The target was a response regulator from an uncultured Acetatifactor species, possibly just one domain of it.

Target sequence: MYDFAKEIIRGNSMYNIGICDDGKNTCAAIEEMILQYAEKNKFRMDIQVWYAGEELCQYLEQGGHLDILFLDIELIKLTGIEVGDFIRNGMENRGMQIIYISGHSAYAQKLWC

Starting minibinder sequence: MSKKESFADILFRYALENKPFIMPPIPKDSEEPLEFLAVIEGPNSRHIKYTVNKEDIEEELKDYKFVESVEDEEFIYKVYEPK

Every structure and outcome here was computed, so "better" and "worse" reflect predictions and not measured affinities.

## Round 1: N18R, A38F, I40D and Y50P

Together, the binder mutations N18R, A38F, I40D and Y50P were predicted to boost binding, and this design became the current lead. In a binder loop, R18 traded the asparagine's hydrogen bond to target Q97 for one to the backbone of G95. In another loop, P50 reached target I81 and Y100 as well as I73, which the tyrosine had already touched.

On the binder's second strand, positions 38 and 40 lost their backbone hydrogen bonds to target Y100 and R88, while binder F36 gained one to target S102. With all these changes arriving at once, no single mutation could take the credit.

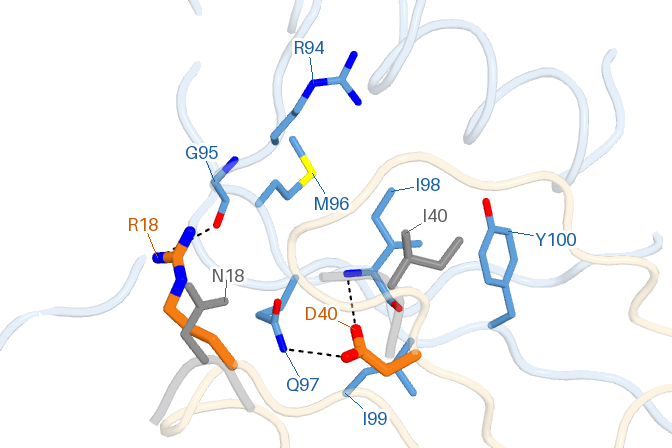
I40D and N18R beside target R94 through Y100, with old side chains in gray, new ones in orange and target residues in blue. Dashes in these pictures mark polar contacts in a single prediction; some don't hold up in repeat predictions, and the text doesn't count them.

## Round 2: A15V

With A15V, in the binder's first helix, the modelled interface improved, and the mutation was kept. Alanine had only grazed target I68, Q97 and I99. Valine settled against both isoleucines, and its backbone hydrogen-bonded to Q97. Its two extra methyl groups probably filled spare hydrophobic space.

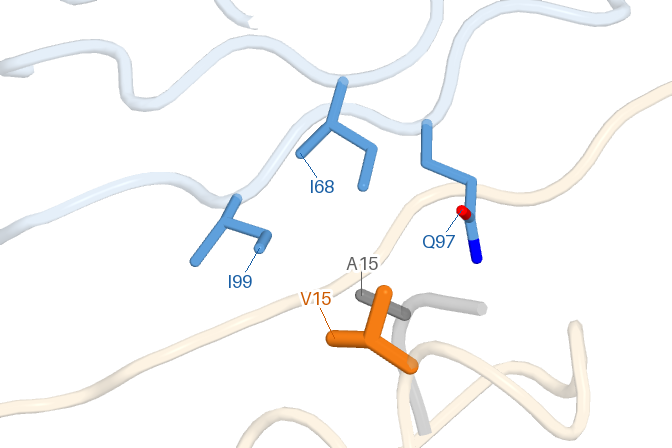
A15V with target I68, Q97 and I99.

## Round 3: L16W

L16W, one position along the helix, was predicted to be tolerated but brought no gain, so leucine stayed. Tryptophan kept the contacts with target Y15 and F43, added M45 and I68, and hydrogen-bonded to Y37. Meanwhile, binder F36 lost its backbone bond to target S102, which may have offset the additions.

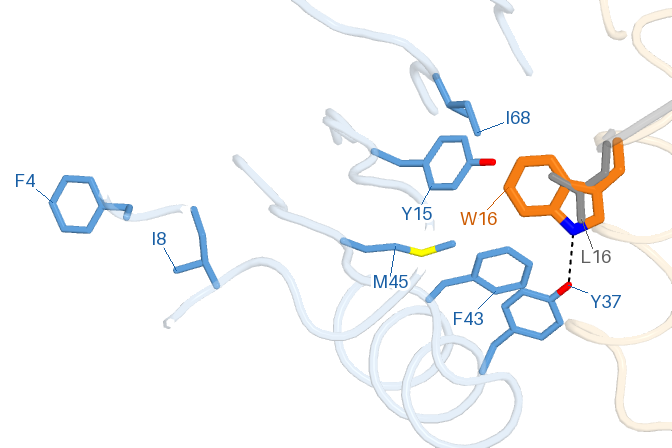
L16W among target residues including Y15, Y37, F43, M45 and I68.

## Round 4: E35A

E35A, on the second strand, scored above the current lead and replaced it. Glutamate had lain against target A108 and L111, whereas alanine made only glancing contacts. Those neighbors offered a carboxylate nothing to pair with, so the benefit may have come from removing a charge from a nonpolar surface.

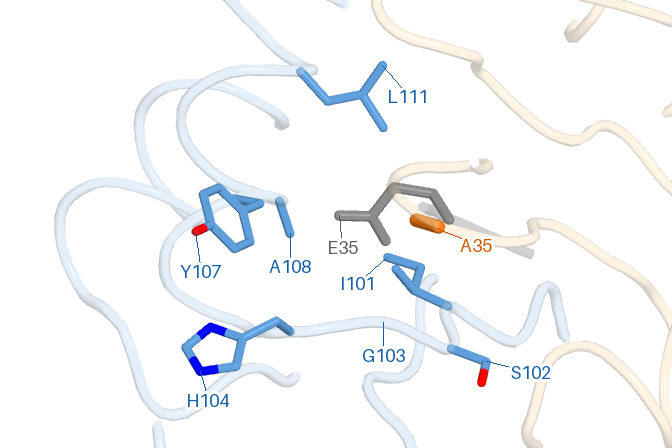
E35A near target S102, G103, A108 and L111.

## Round 5: L16I, L34P, A35V and K49E

The combination of L16I, L34P, A35V and K49E was disfavored by the calculation and dropped. Binder I16 touched the same target aromatics as leucine, position 35 remained marginal, and loop position 49 had no lasting contact with either charge. On the second strand, P34 kept target Y107 but lost L111. Proline might also have disturbed that strand, though its effect could not be separated from the others.

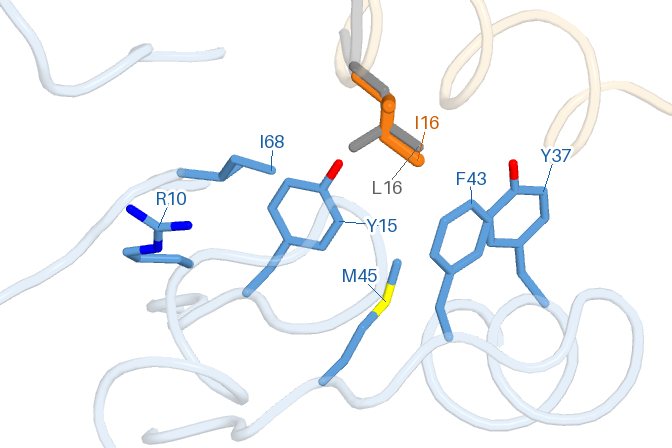
L16I with target residues including Y15, Y37 and F43.

## Round 6: P25I

P25I, on the binder's first strand, was predicted to be advantageous and joined the current lead. Proline had rested on target L111, yet isoleucine found no stable partner on the target. The contacts did not explain the gain, though isoleucine generally suits a strand better than proline does.

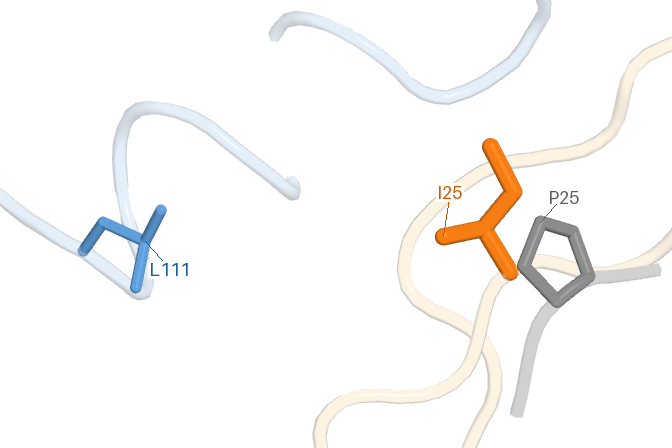
P25I and target L111.

## Round 7: F36M

The modelled interface deteriorated with F36M, and phenylalanine was retained. Both residues made the same backbone hydrogen bond to target S102, while neighboring binder L37 shifted from target I101 to I99. The cause was unclear, but the ring may have steadied the second strand better than flexible methionine.

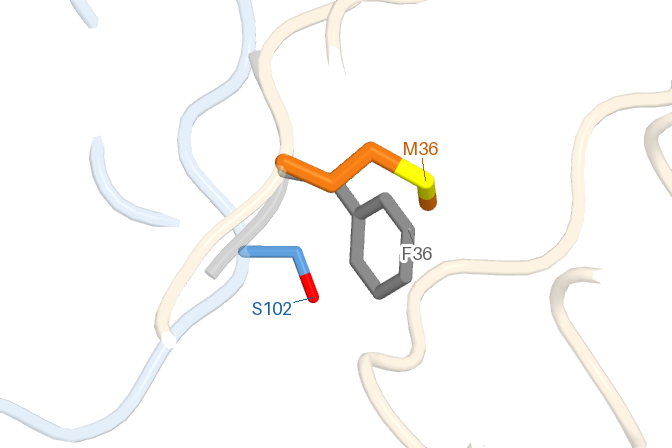
F36M beside target S102.

## Round 8: R18K

R18K scored level with the current lead and was not adopted. Arginine had hydrogen-bonded to the backbone of target G95 and leaned on Q97, but it also sat near the positive charge of target R88. Lysine merely brushed G95 and Q97. Losing a bond and easing a repulsion may have cancelled out.

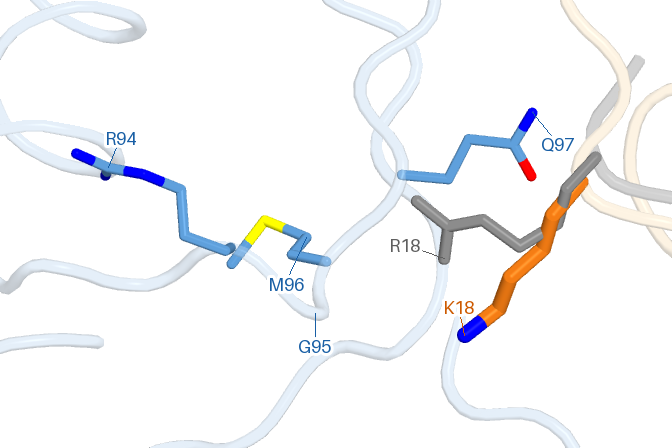
R18K alongside target R94, G95, M96 and Q97.

## Round 9: L16F

L16F was predicted to diminish binding, so leucine again stayed. Phenylalanine added target M45 and I68 to leucine's partners, Y15, Y37 and F43, but binder F12 lost its own contact with M45. The ring may have competed with its helix neighbor, without tryptophan's hydrogen bond to compensate. Neither larger aromatic had turned extra contacts into a better prediction.

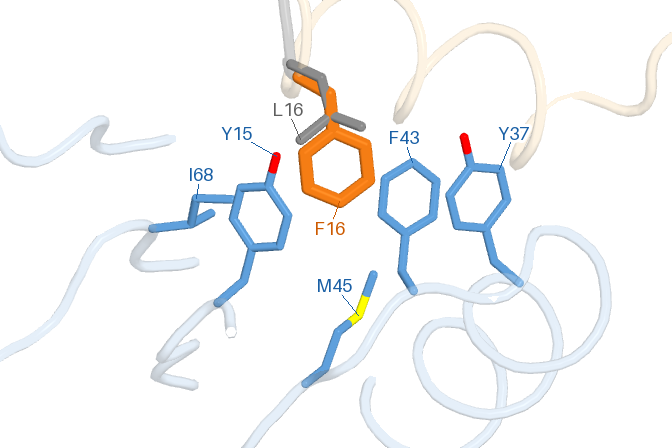
L16F among target Y15, Y37, F43, M45 and I68.

## Round 10: D9S, R18K, L37P and D40T

D9S, R18K, L37P and D40T together scored far below the current lead and were discarded. Two salt bridges disappeared: one from D9 on the binder helix to target K40, and one from binder D40 to target R88, which had appeared in models since the first round.

P37 lost leucine's contact with target I101, and adjacent binder F36 lost its backbone bond to target S102, consistent with proline disrupting the strand pairing. R18K had been neutral alone, which pointed toward the other three mutations without singling one out.

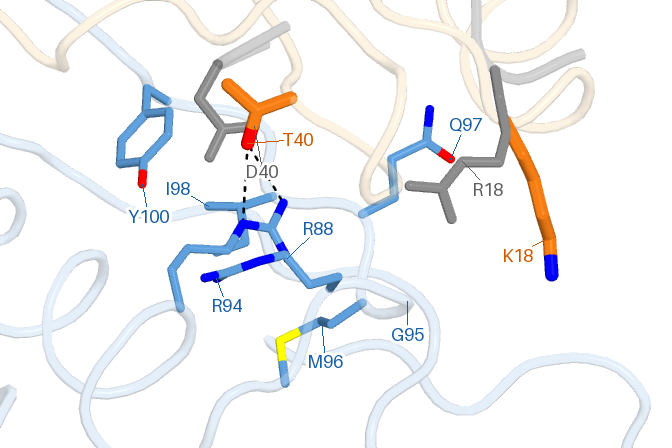
R18K and D40T with target residues including R88, G95, Q97 and Y100.

## Round 11: F38M

F38M was predicted to be damaging and was rejected. In the current lead, this second-strand phenylalanine now lay against target I73, Y100 and S102 and made a backbone hydrogen bond to Y100. Methionine preserved the bond but lost the side-chain packing, suggesting that the broad, flat ring mattered here.

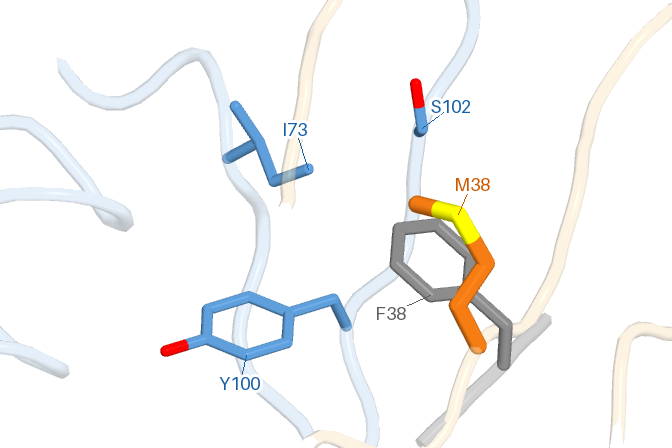
F38M with target I73, Y100 and S102.

## Round 12: L37I

The calculation disfavored L37I, leaving leucine in place. The binder's leucine had contacted target I101, whereas isoleucine contacted W112 instead. The two are equal in size and similarly hydrophobic, so branching closer to the backbone probably gave a poorer fit to the target strand.

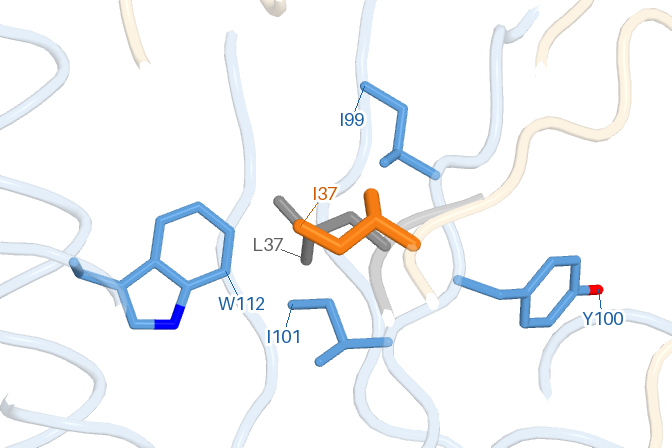
L37I near target I99, Y100, I101 and W112.

## Round 13: V15Q

V15Q scored below the current lead, which kept its valine. Glutamine still touched target I99 and made a backbone hydrogen bond to Q97, but it lost I68. Since valine had also beaten alanine, this site seemed to favor a compact hydrophobic group large enough to reach both isoleucines.

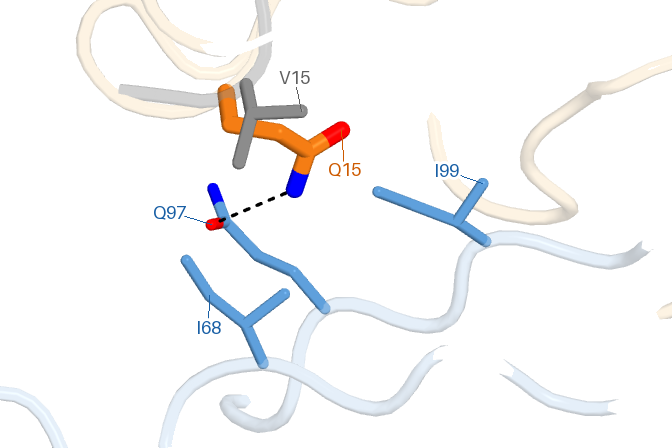
V15Q with target I68, Q97 and I99.

## Round 14: F12H

F12H, in the binder helix, made the modelled interface deteriorate and was set aside. Phenylalanine had nestled among target I17, I34, Y37, M45 and F70. Histidine kept only Y37 of these and picked up M33. Its smaller, polar ring was probably a poor match for such an oily pocket.

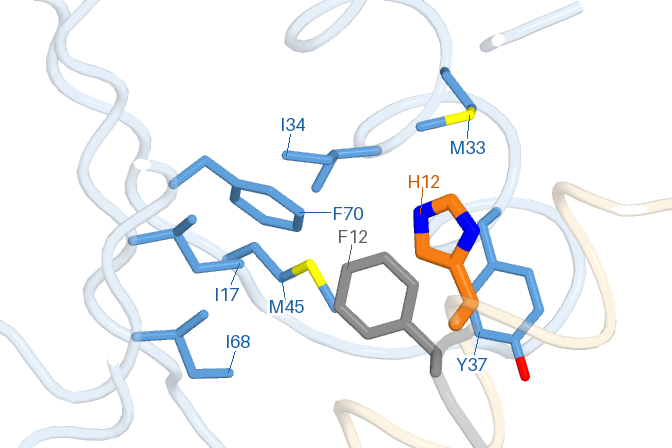
F12H among target I17, M33, I34, Y37, M45, I68 and F70.

## Round 15: E41W

E41W, in the loop after the second strand, was predicted to diminish binding and was not kept. Glutamate had only skimmed target R94, while tryptophan lay against Q97. That added contact did not account for the decline, although a bulky ring may have been awkward in this loop.

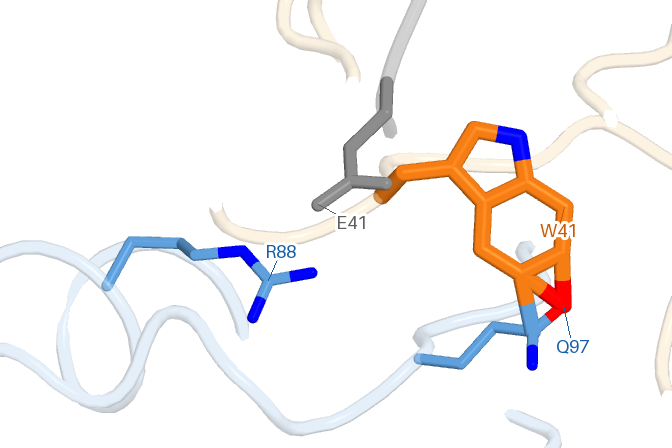
E41W near target R88 and Q97, with the old binder laid onto the new pose.

## Round 16: E41P

The calculation favored E41P, which became part of the current lead. Proline also gave up the glutamate's faint contact with target R94 and met Q97. Because tryptophan had done the same with the opposite outcome, neither touching Q97 nor removing the charge was enough. Proline may instead have held the loop in a suitable shape.

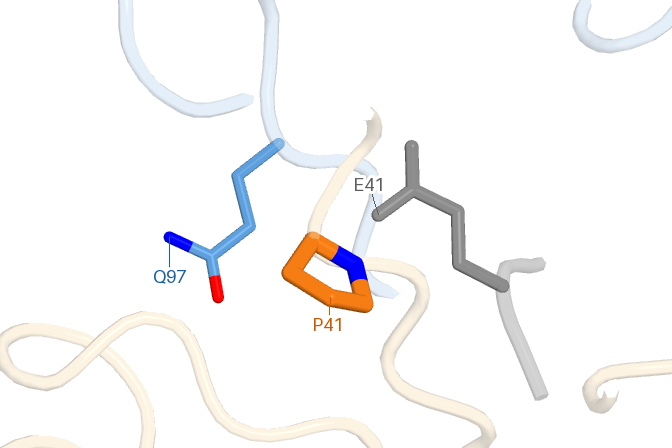
E41P beside target Q97, with the old binder laid onto the new pose.

## Round 17: L34F

L34F was predicted to be tolerated, with no advantage, and leucine remained. Phenylalanine extended this strand position's reach from target Y107 to H104 and L111, while binder F12 lost contact with target I34. There was apparently room for a ring, but little to gain from it.

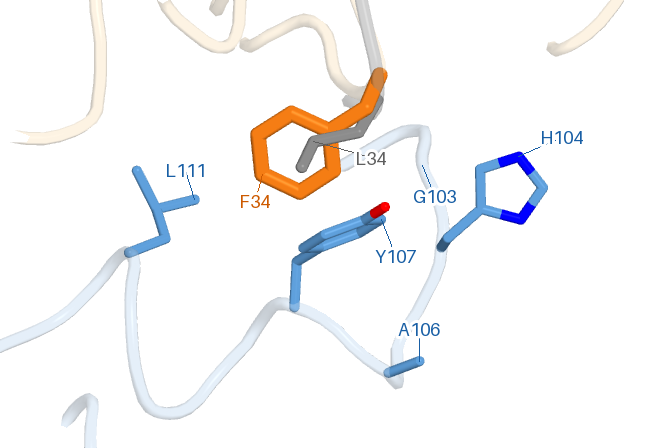
L34F with target residues including H104, Y107 and L111.

## Round 18: E31G

E31G scored about the same as the current lead and was not carried forward. Neither glutamate nor glycine made a persistent target contact from this binder loop, which fitted the lack of change.

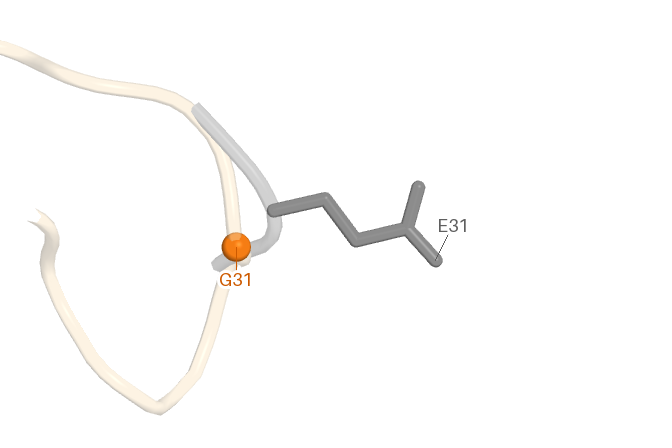
E31G, with no target residue close enough to be drawn.

## The resulting design

The best design overall came from round 16 and carried A15V, N18R, P25I, E35A, A38F, I40D, E41P and Y50P. It scored far above the starting design, and its interface was predicted with confidence.

Final sequence: MSKKESFADILFRYVLERKPFIMPIIPKDSEEPLAFLFVDPGPNSRHIKPTVNKEDIEEELKDYKFVESVEDEEFIYKVYEPK

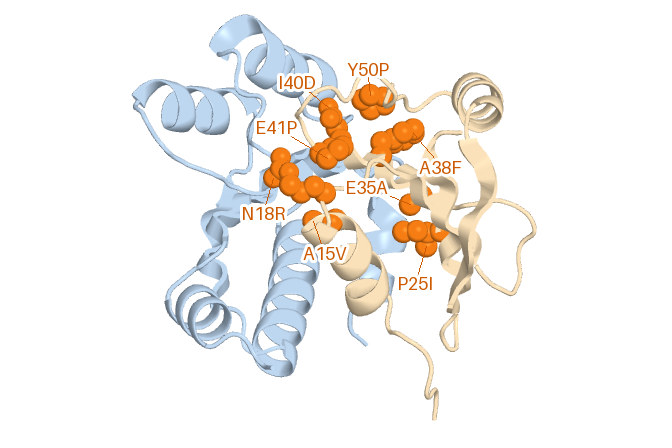
The final complex, with the target in pale blue, the binder in pale orange and side chains that differ from the start as orange spheres.

## What this target wants from a binder

The predictions favored a hydrophobic helix face alongside a paired strand. On the binder helix, they preferred phenylalanine at 12 against target I34, Y37, M45 and F70, and valine at 15 against target I68 and I99. Leucine at 16 was enough for target Y15 and F43.

On the second strand, binder F36, F38 and D40 made backbone hydrogen bonds to target S102, Y100 and I98. The calculations favored phenylalanine over methionine at 36 and 38, leucine over isoleucine at 37, and alanine over glutamate at 35. They also preferred isoleucine at 25 and proline at 41, perhaps for the binder's own shape. Binder D9 and D40 formed salt bridges with target K40 and R88, and binder P50 covered target I73 and Y100, though none was tested alone.

The predictions argued against polar side chains at 12 and 15, phenylalanine at 16 and tryptophan at 41. Proline within the second strand was also suspect, although it was only tried alongside other mutations. Throughout, a well-matched side chain tended to count for more in the models than extra bulk.